Redesigning a Nanobody Against an Acylphosphatase

The target was an acylphosphatase from Actinomycetota, and the binder was a 114-residue nanobody.

Target sequence: MLAVRIVVTGRVQGVGFRWWAQNTARALGLAGKVRNLPDGSVEIIAQGEPDAVRRLLRFTIEQPPTTGRPGWVDDYDLTWPEPIPGRIGFSAN

Starting nanobody: QVQLVESGGGLVQVGGSLRLSCVVSGSISTIVEMGWYRQAPGKRREMVADIIGGSSTSYAGSVKGRFTISRDNAKKTSYLQMNNVKPEDTGVYYCRLYLRSEYWGQGTQVTVSS

In silico complex, binder last:
Amino acid sequence: MLAVRIVVTGRVQGVGFRWWAQNTARALGLAGKVRNLPDGSVEIIAQGEPDAVRRLLRFTIEQPPTTGRPGWVDDYDLTWPEPIPGRIGFSAN
Amino acid sequence: QVQLVESGGGLVQVGGSLRLSCVVSGSISTIVEMGWYRQAPGKRREMVADIIGGSSTSYAGSVKGRFTISRDNAKKTSYLQMNNVKPEDTGVYYCRLYLRSEYWGQGTQVTVSS
């Protein structure tokens, strides 16, 4: 079980980014959430199997995208929180 | 730009130990993955060890239980502790990282002698 917090900057709000992130995380079997932050960035918190977390992370930060990810990611930041036991589902706020 | 500098390679006797280091420098985003690959003459470059986050590790079967990868995120450094080395561990060891694409070091030679 691995957890990650990803914050991406760029043209990432108002472009369908959160919908893409939710659908992608669900397809990978990840639990967590995605939300817009007040500074214009997007925050993703995801947890699950390390390979699935790795895939979501790579898809999220790559530029240009290979997965139909909308927008344009200028930069990102990562932190590695402890997984929350029993967390299920992936929401978009 | 991103630069990777490997160190710690050299000559080591069978059964001995060696510690490789890879320091990442440059104005960069947070490093996603760090790892070590190796290449013996006439063979393909193969994965040795990989680490994502602070502690999620994986190893090639041939080194499992003998090698340990770790990383210090604050120092942007990965380490490969090689214990109980065997002749088949001889090769050029490459530091690898991923942050938006793959980056490779120039490699450091490890030679295991009997």

Residues are numbered sequentially along each chain, not by an antibody scheme. All structures and all shifts in binding were computed, and none was checked by experiment.

The starting design sat across a helix and a neighboring strand of the target, using all three of its binding loops. CDR1 lay along the strand from Asp75 to Leu78 and reached the helix at Arg54, Leu57 and Arg58. CDR2 met the target's Leu2, Arg54 and Trp80, while CDR3 touched Arg58 and the region around Ile61 and Tyr76. Each new design was built on the best so far, called the parent.

1. Changing aspartate 50 to isoleucine in CDR2 lowered predicted affinity. The aspartate had formed a salt bridge with the target's Arg54, whereas isoleucine found no steady partner, and nearby Ile52 lost touch with the target's Leu2. An acid probably suits this spot because it answers the arginine's charge.

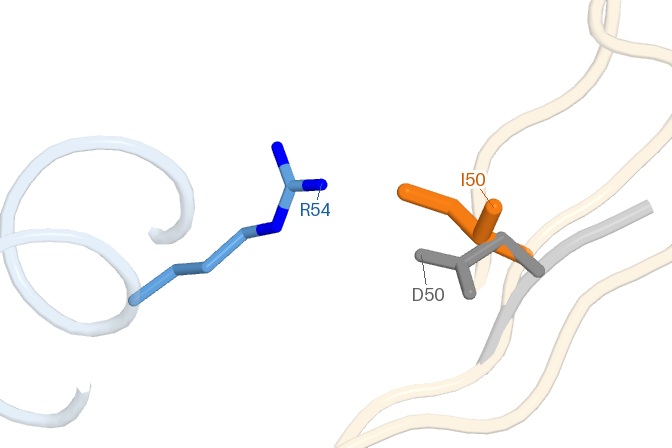
Aspartate 50 to isoleucine beside Arg54, with the old side chain in gray, the new one in orange and target residues in blue. Here and below, any dashes link polar atoms that lie close in one sampled model; some don't hold up in repeat predictions, and the text doesn't count them.

2. With arginine 100 changed to glycine in CDR3, the design underperformed in silico. The arginine had hydrogen-bonded to the target backbone at Ile61, Val73 and Asp74 and rested against Tyr76. Glycine has no side chain to do this, though its own placement was too uncertain to interpret.

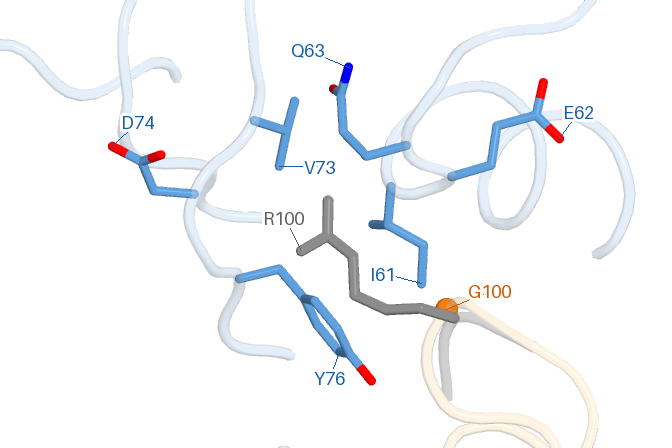
Arginine 100 to glycine, with the target's Ile61, Val73, Asp74 and Tyr76.

3. Next door, leucine 99 to serine came out far ahead in the prediction. Leucine had bonded to the target's Tyr76 only through its backbone. Serine offered Tyr76 a side-chain hydrogen bond, and the binder's Thr30 now also leaned on that tyrosine. A small polar group seemed to fit better than a bulky hydrocarbon. This design became the parent.

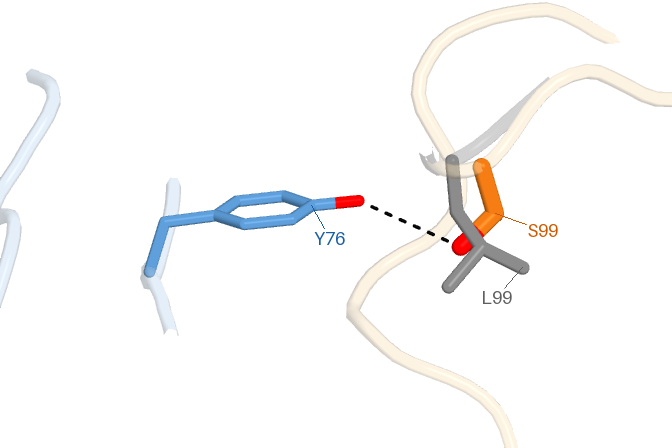
Leucine 99 to serine beside the target's Tyr76.

4. Predicted affinity rose again with threonine 30 to serine in CDR1. Serine kept the backbone bond to the target's Tyr76, traded a hydrogen bond to Asp77 for close packing, and added a bond to the backbone of Leu78. Shedding a methyl group may have let the loop settle against the strand. Although the binder's Glu33 and Asp50 lost their salt bridges to Arg54, Ser30 was carried forward.

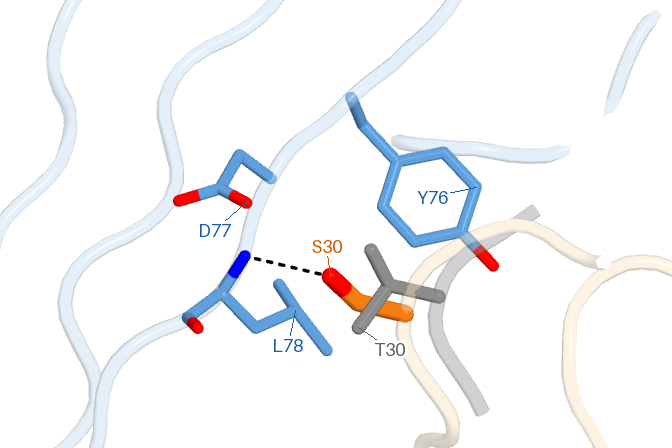
Threonine 30 to serine, with the target's Tyr76, Asp77 and Leu78.

5. Serine 56 to glycine in CDR2, together with serine 99 to glycine, was far inferior by the score. Position 56 left the target's Leu2 and only grazed Pro50, while position 99 lost its hydrogen bonds to Tyr76. Losing those bonds is a plausible cause, but the two changes could not be separated.

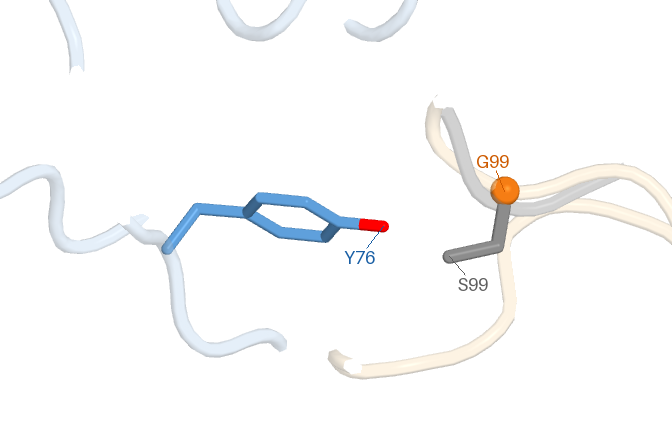
Serine 99 to glycine beside the target's Tyr76.

6. Serine 30 to glycine left predicted affinity about level, and the parent stayed. Glycine retained the backbone bond to the target's Tyr76 but gave up serine's other contacts along the strand. Those contacts were apparently dispensable, suggesting that serine's edge over threonine had more to do with losing the branch.

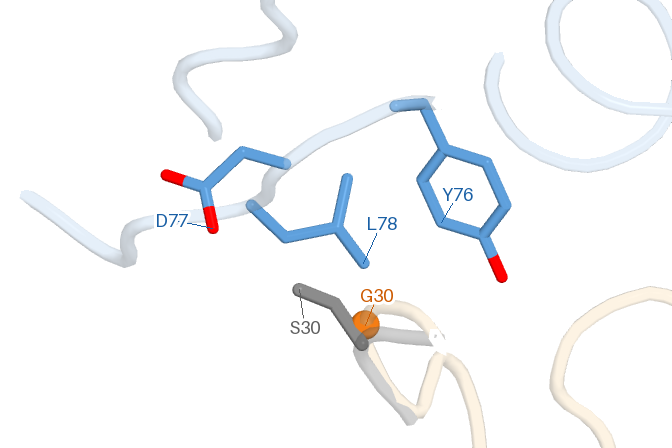
Serine 30 to glycine, with the target's Tyr76, Asp77 and Leu78.

7. A design combining valine 32 to threonine in CDR1 with arginine 100 to tyrosine fell far behind in the prediction. Threonine kept valine's contact with the target's Leu57 and added Leu78, placing a hydroxyl among oily side chains. Tyr100 bonded to the backbone of Asp74 and Asp75, but lost arginine's bonds to Ile61 and Val73. Either change could have been responsible.

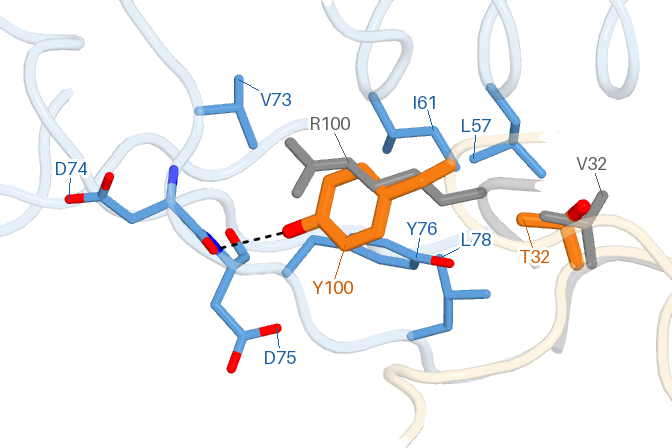
Arginine 100 to tyrosine and valine 32 to threonine, with the target's Leu57, Ile61 and Val73 through Tyr76.

8. Glycine 53 to phenylalanine in CDR2 sent predicted affinity down sharply. The ring lay against the target's Trp80, which glycine had only brushed, and the salt bridges to Arg54 returned. However, the binder's Ser30 lost its contact with Asp77 and its bond to Leu78. The added bulk may have shifted the binder, though these contacts hardly explain so large a drop.

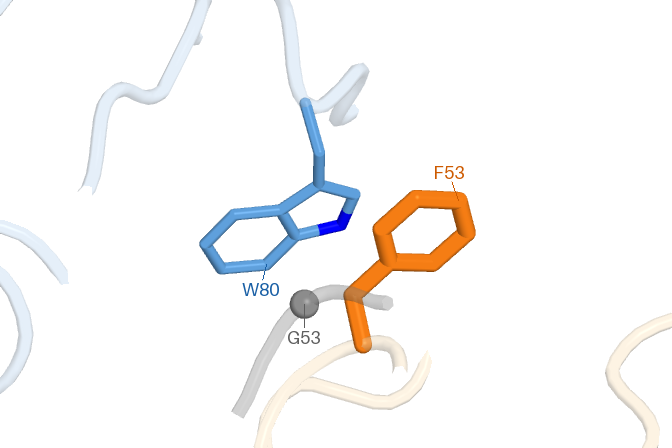
Glycine 53 to phenylalanine beside the target's Trp80.

9. Serine 29 to leucine in CDR1 and arginine 96 to lysine in CDR3 together roughly tied with the parent in silico. Leucine replaced a hydrogen bond to the target's Asp75 with packing and still touched Tyr76. Arg96 had sat near the like-charged Arg58, while lysine made no steady contact. Both changes may have been mild, or they may have cancelled, and neither was kept.

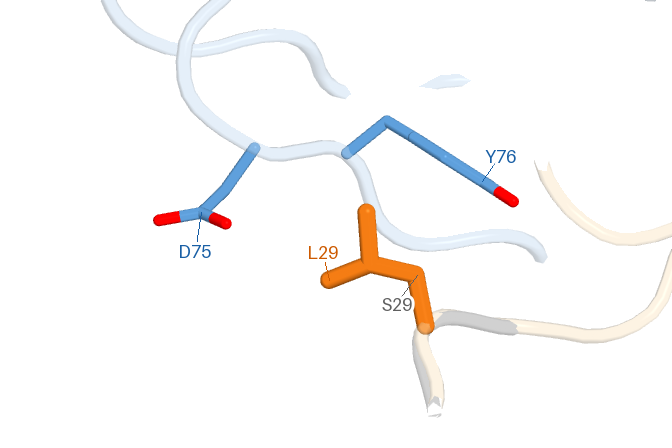
Serine 29 to leucine, with the target's Asp75 and Tyr76.

10. Pairing serine 29 to leucine with serine 30 to aspartate also made little difference to the score. Leu29 touched only the target's Tyr76. Asp30 preserved serine's hydrogen bonds to Tyr76 and Leu78 but brought a negative charge close to Asp77. This part of CDR1 appeared fairly tolerant, and the parent remained.

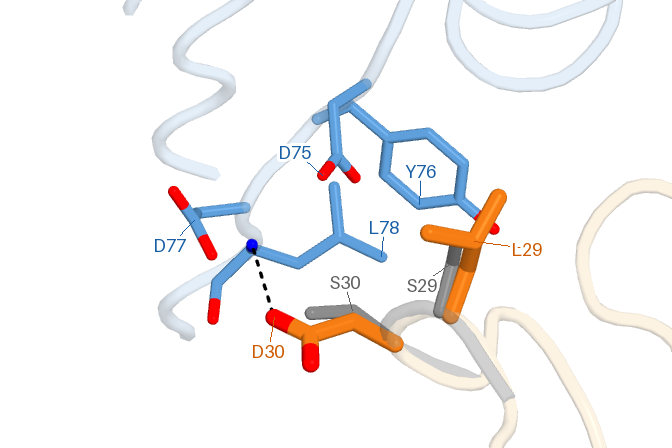
Serine 30 to aspartate and serine 29 to leucine, with the target's Asp75 through Leu78.

11. Glycine 53 to tyrosine plus arginine 100 to glutamine underperformed in silico. Tyr53 reached the target's Leu2 and Trp80, while the shorter, neutral Gln100 kept the backbone bond to Ile61 but lost those to Val73 and Asp74. Both changes resembled earlier setbacks, yet the loss was smaller than with Phe53 alone, which the contacts did not explain.

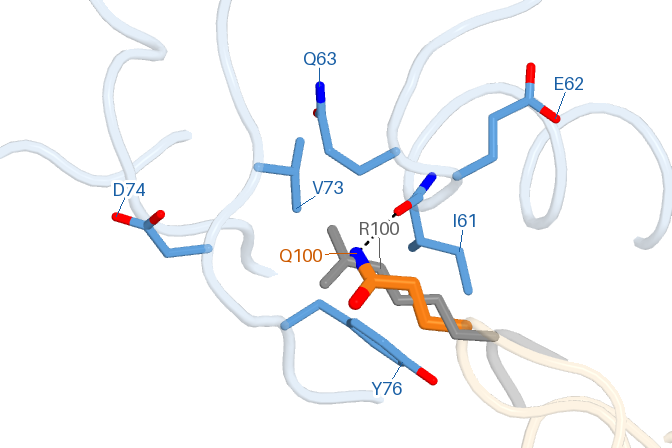
Arginine 100 to glutamine, with the target's Ile61, Val73, Asp74 and Tyr76.

12. Glutamate 33 to aspartate in CDR1, with serine 101 to arginine in CDR3, was superior by the score. Glutamate had formed a salt bridge only with the target's Arg58 in the parent. Aspartate engaged both Arg54 and Arg58, and the binder's Asp50 regained its bridge to Arg54. Position 101 had no steady contact before or after. The shorter acid is the more visible explanation, but it was not tested alone. Both changes entered the parent.

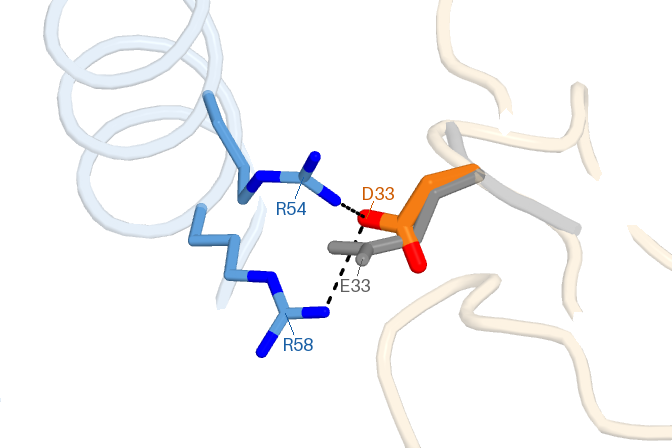
Glutamate 33 to aspartate, with the target's Arg54 and Arg58.

13. Predicted affinity held about steady for isoleucine 52 to leucine in CDR2. Leucine still sat against the target's Leu2 and Arg54, and exchanged Trp80 for Pro50. This patch seemed to accept either hydrophobic shape, and the parent kept its isoleucine.

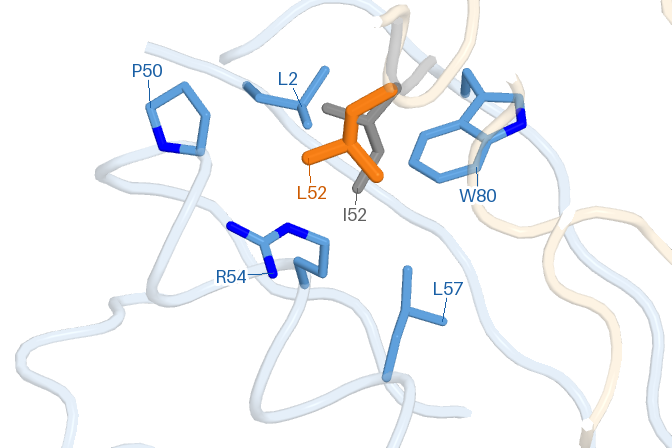
Isoleucine 52 to leucine, with the target's Leu2, Pro50, Arg54 and Trp80.

14. Serine 99 to isoleucine came out behind in the prediction. The hydrogen bond to the target's Tyr76 gave way to a glancing contact, and the binder's Ser30 and Arg100 stopped packing against Asp77 and Val73, respectively. As with leucine, a bulky side chain lacking a hydroxyl appeared to suit this position poorly.

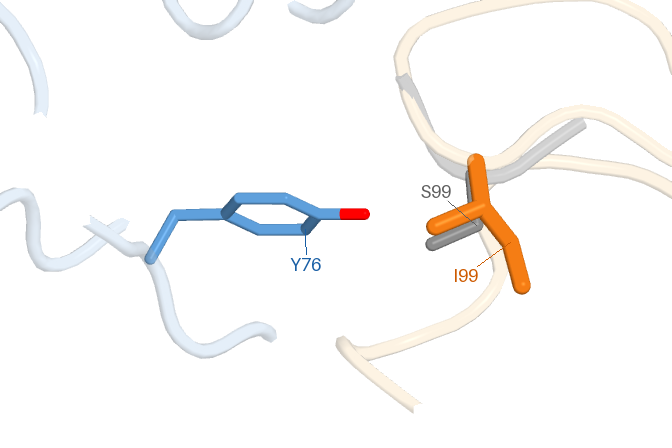
Serine 99 to isoleucine beside the target's Tyr76.

15. When arginine 96 was changed to tyrosine, predicted affinity fell. The arginine had been close to the target's Arg54 and Arg58, both positive like itself, and tyrosine replaced that arrangement with a hydrogen bond to Arg58. This looks favorable on paper, so the contacts did not account for the result.

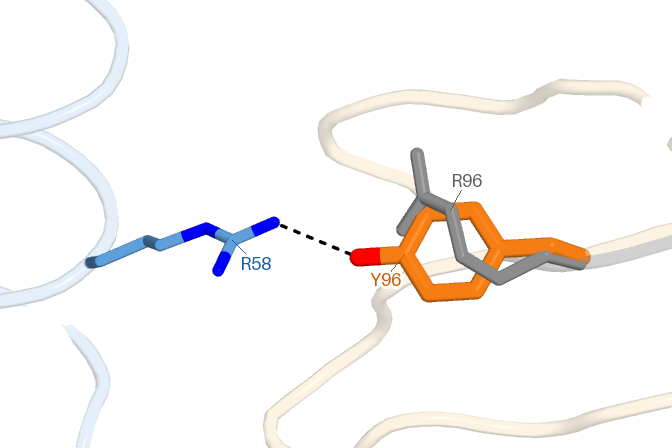
Arginine 96 to tyrosine beside the target's Arg58.

16. Serine 30 to arginine with aspartate 33 to threonine underperformed badly in silico. Arg30 gained a salt bridge to the target's Asp77 but lost the bond to Leu78. Thr33 gave up the bridges to Arg54 and Arg58 and scarcely reached Arg54. Removing the acid probably hurt, although the large residue at 30 may have shared the blame.

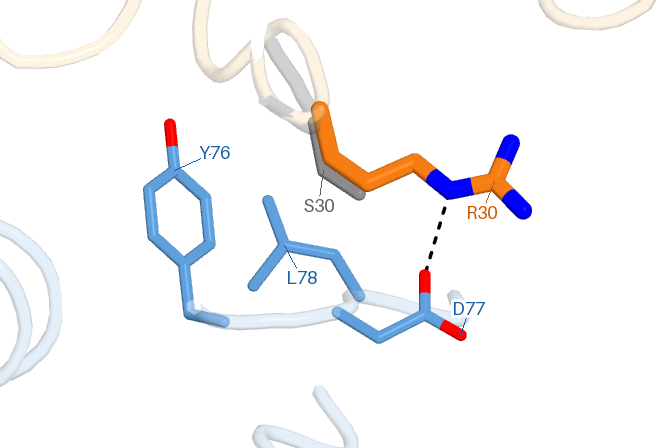
Serine 30 to arginine, with the target's Tyr76, Asp77 and Leu78.

17. Tyrosine 98 to tryptophan in CDR3 was inferior by the score. Tryptophan kept the contact with the target's Arg58 and extended to Ile61. No lost contact explained the decline, though the larger ring may have fitted less comfortably against the helix.

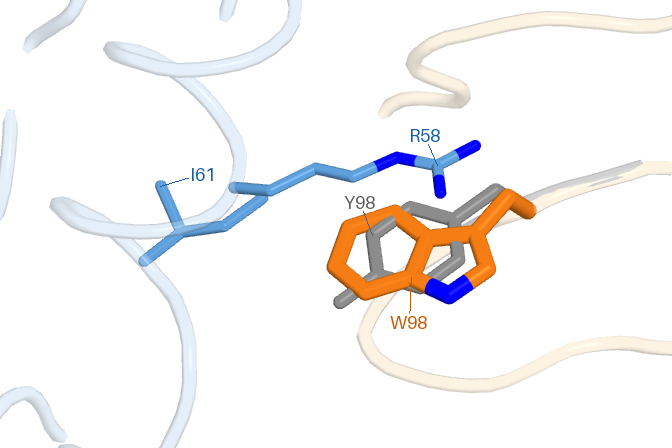
Tyrosine 98 to tryptophan, with the target's Arg58 and Ile61.

The best design overall was design 12, which carried Ser30, Asp33, Ser99 and Arg101. It came out far ahead of the start in the prediction, with a confidently modelled interface.

Final nanobody: QVQLVESGGGLVQVGGSLRLSCVVSGSISSIVDMGWYRQAPGKRREMVADIIGGSSTSYAGSVKGRFTISRDNAKKTSYLQMNNVKPEDTGVYYCRLYSRREYWGQGTQVTVSS

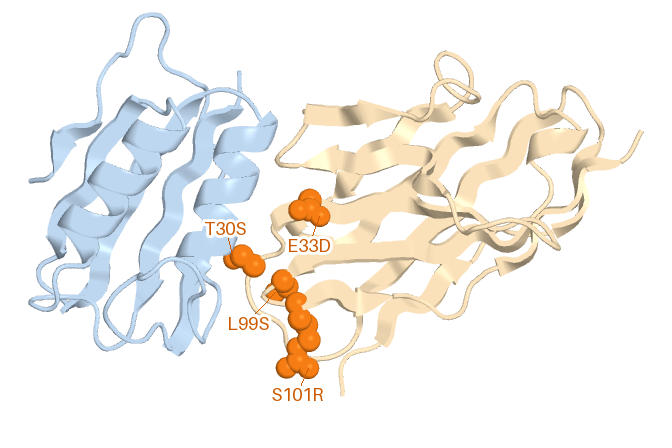
The final complex, with the target in pale blue, the binder in pale orange and side chains that differ from the start as orange spheres.

Against this target, the predictions favor acids facing the helix and compact residues along the strand. The target's Arg54 and Arg58 were met by the binder's Asp33, with Asp50 also bridging to Arg54 and Glu102 to Arg58. The target's Tyr76 was a hub, best served by serine at binder position 99 and a backbone bond from position 30, where serine and glycine did about equally well. Arginine at 100 supplied the reach and hydrogen-bond donors for the backbone of Ile61, Val73 and Asp74. Hydrophobic contact came from Val32 against the target's Leu57, and from isoleucine or leucine at 52 near Leu2.

The predictions argue against removing the acid at 50 or the arginine at 100, and against bulky hydrocarbons at 99. Paired changes suggest the same caution about the acid at 33. They also disfavor adding a ring at 53 or 96 or enlarging the one at 98, even when it creates a new contact.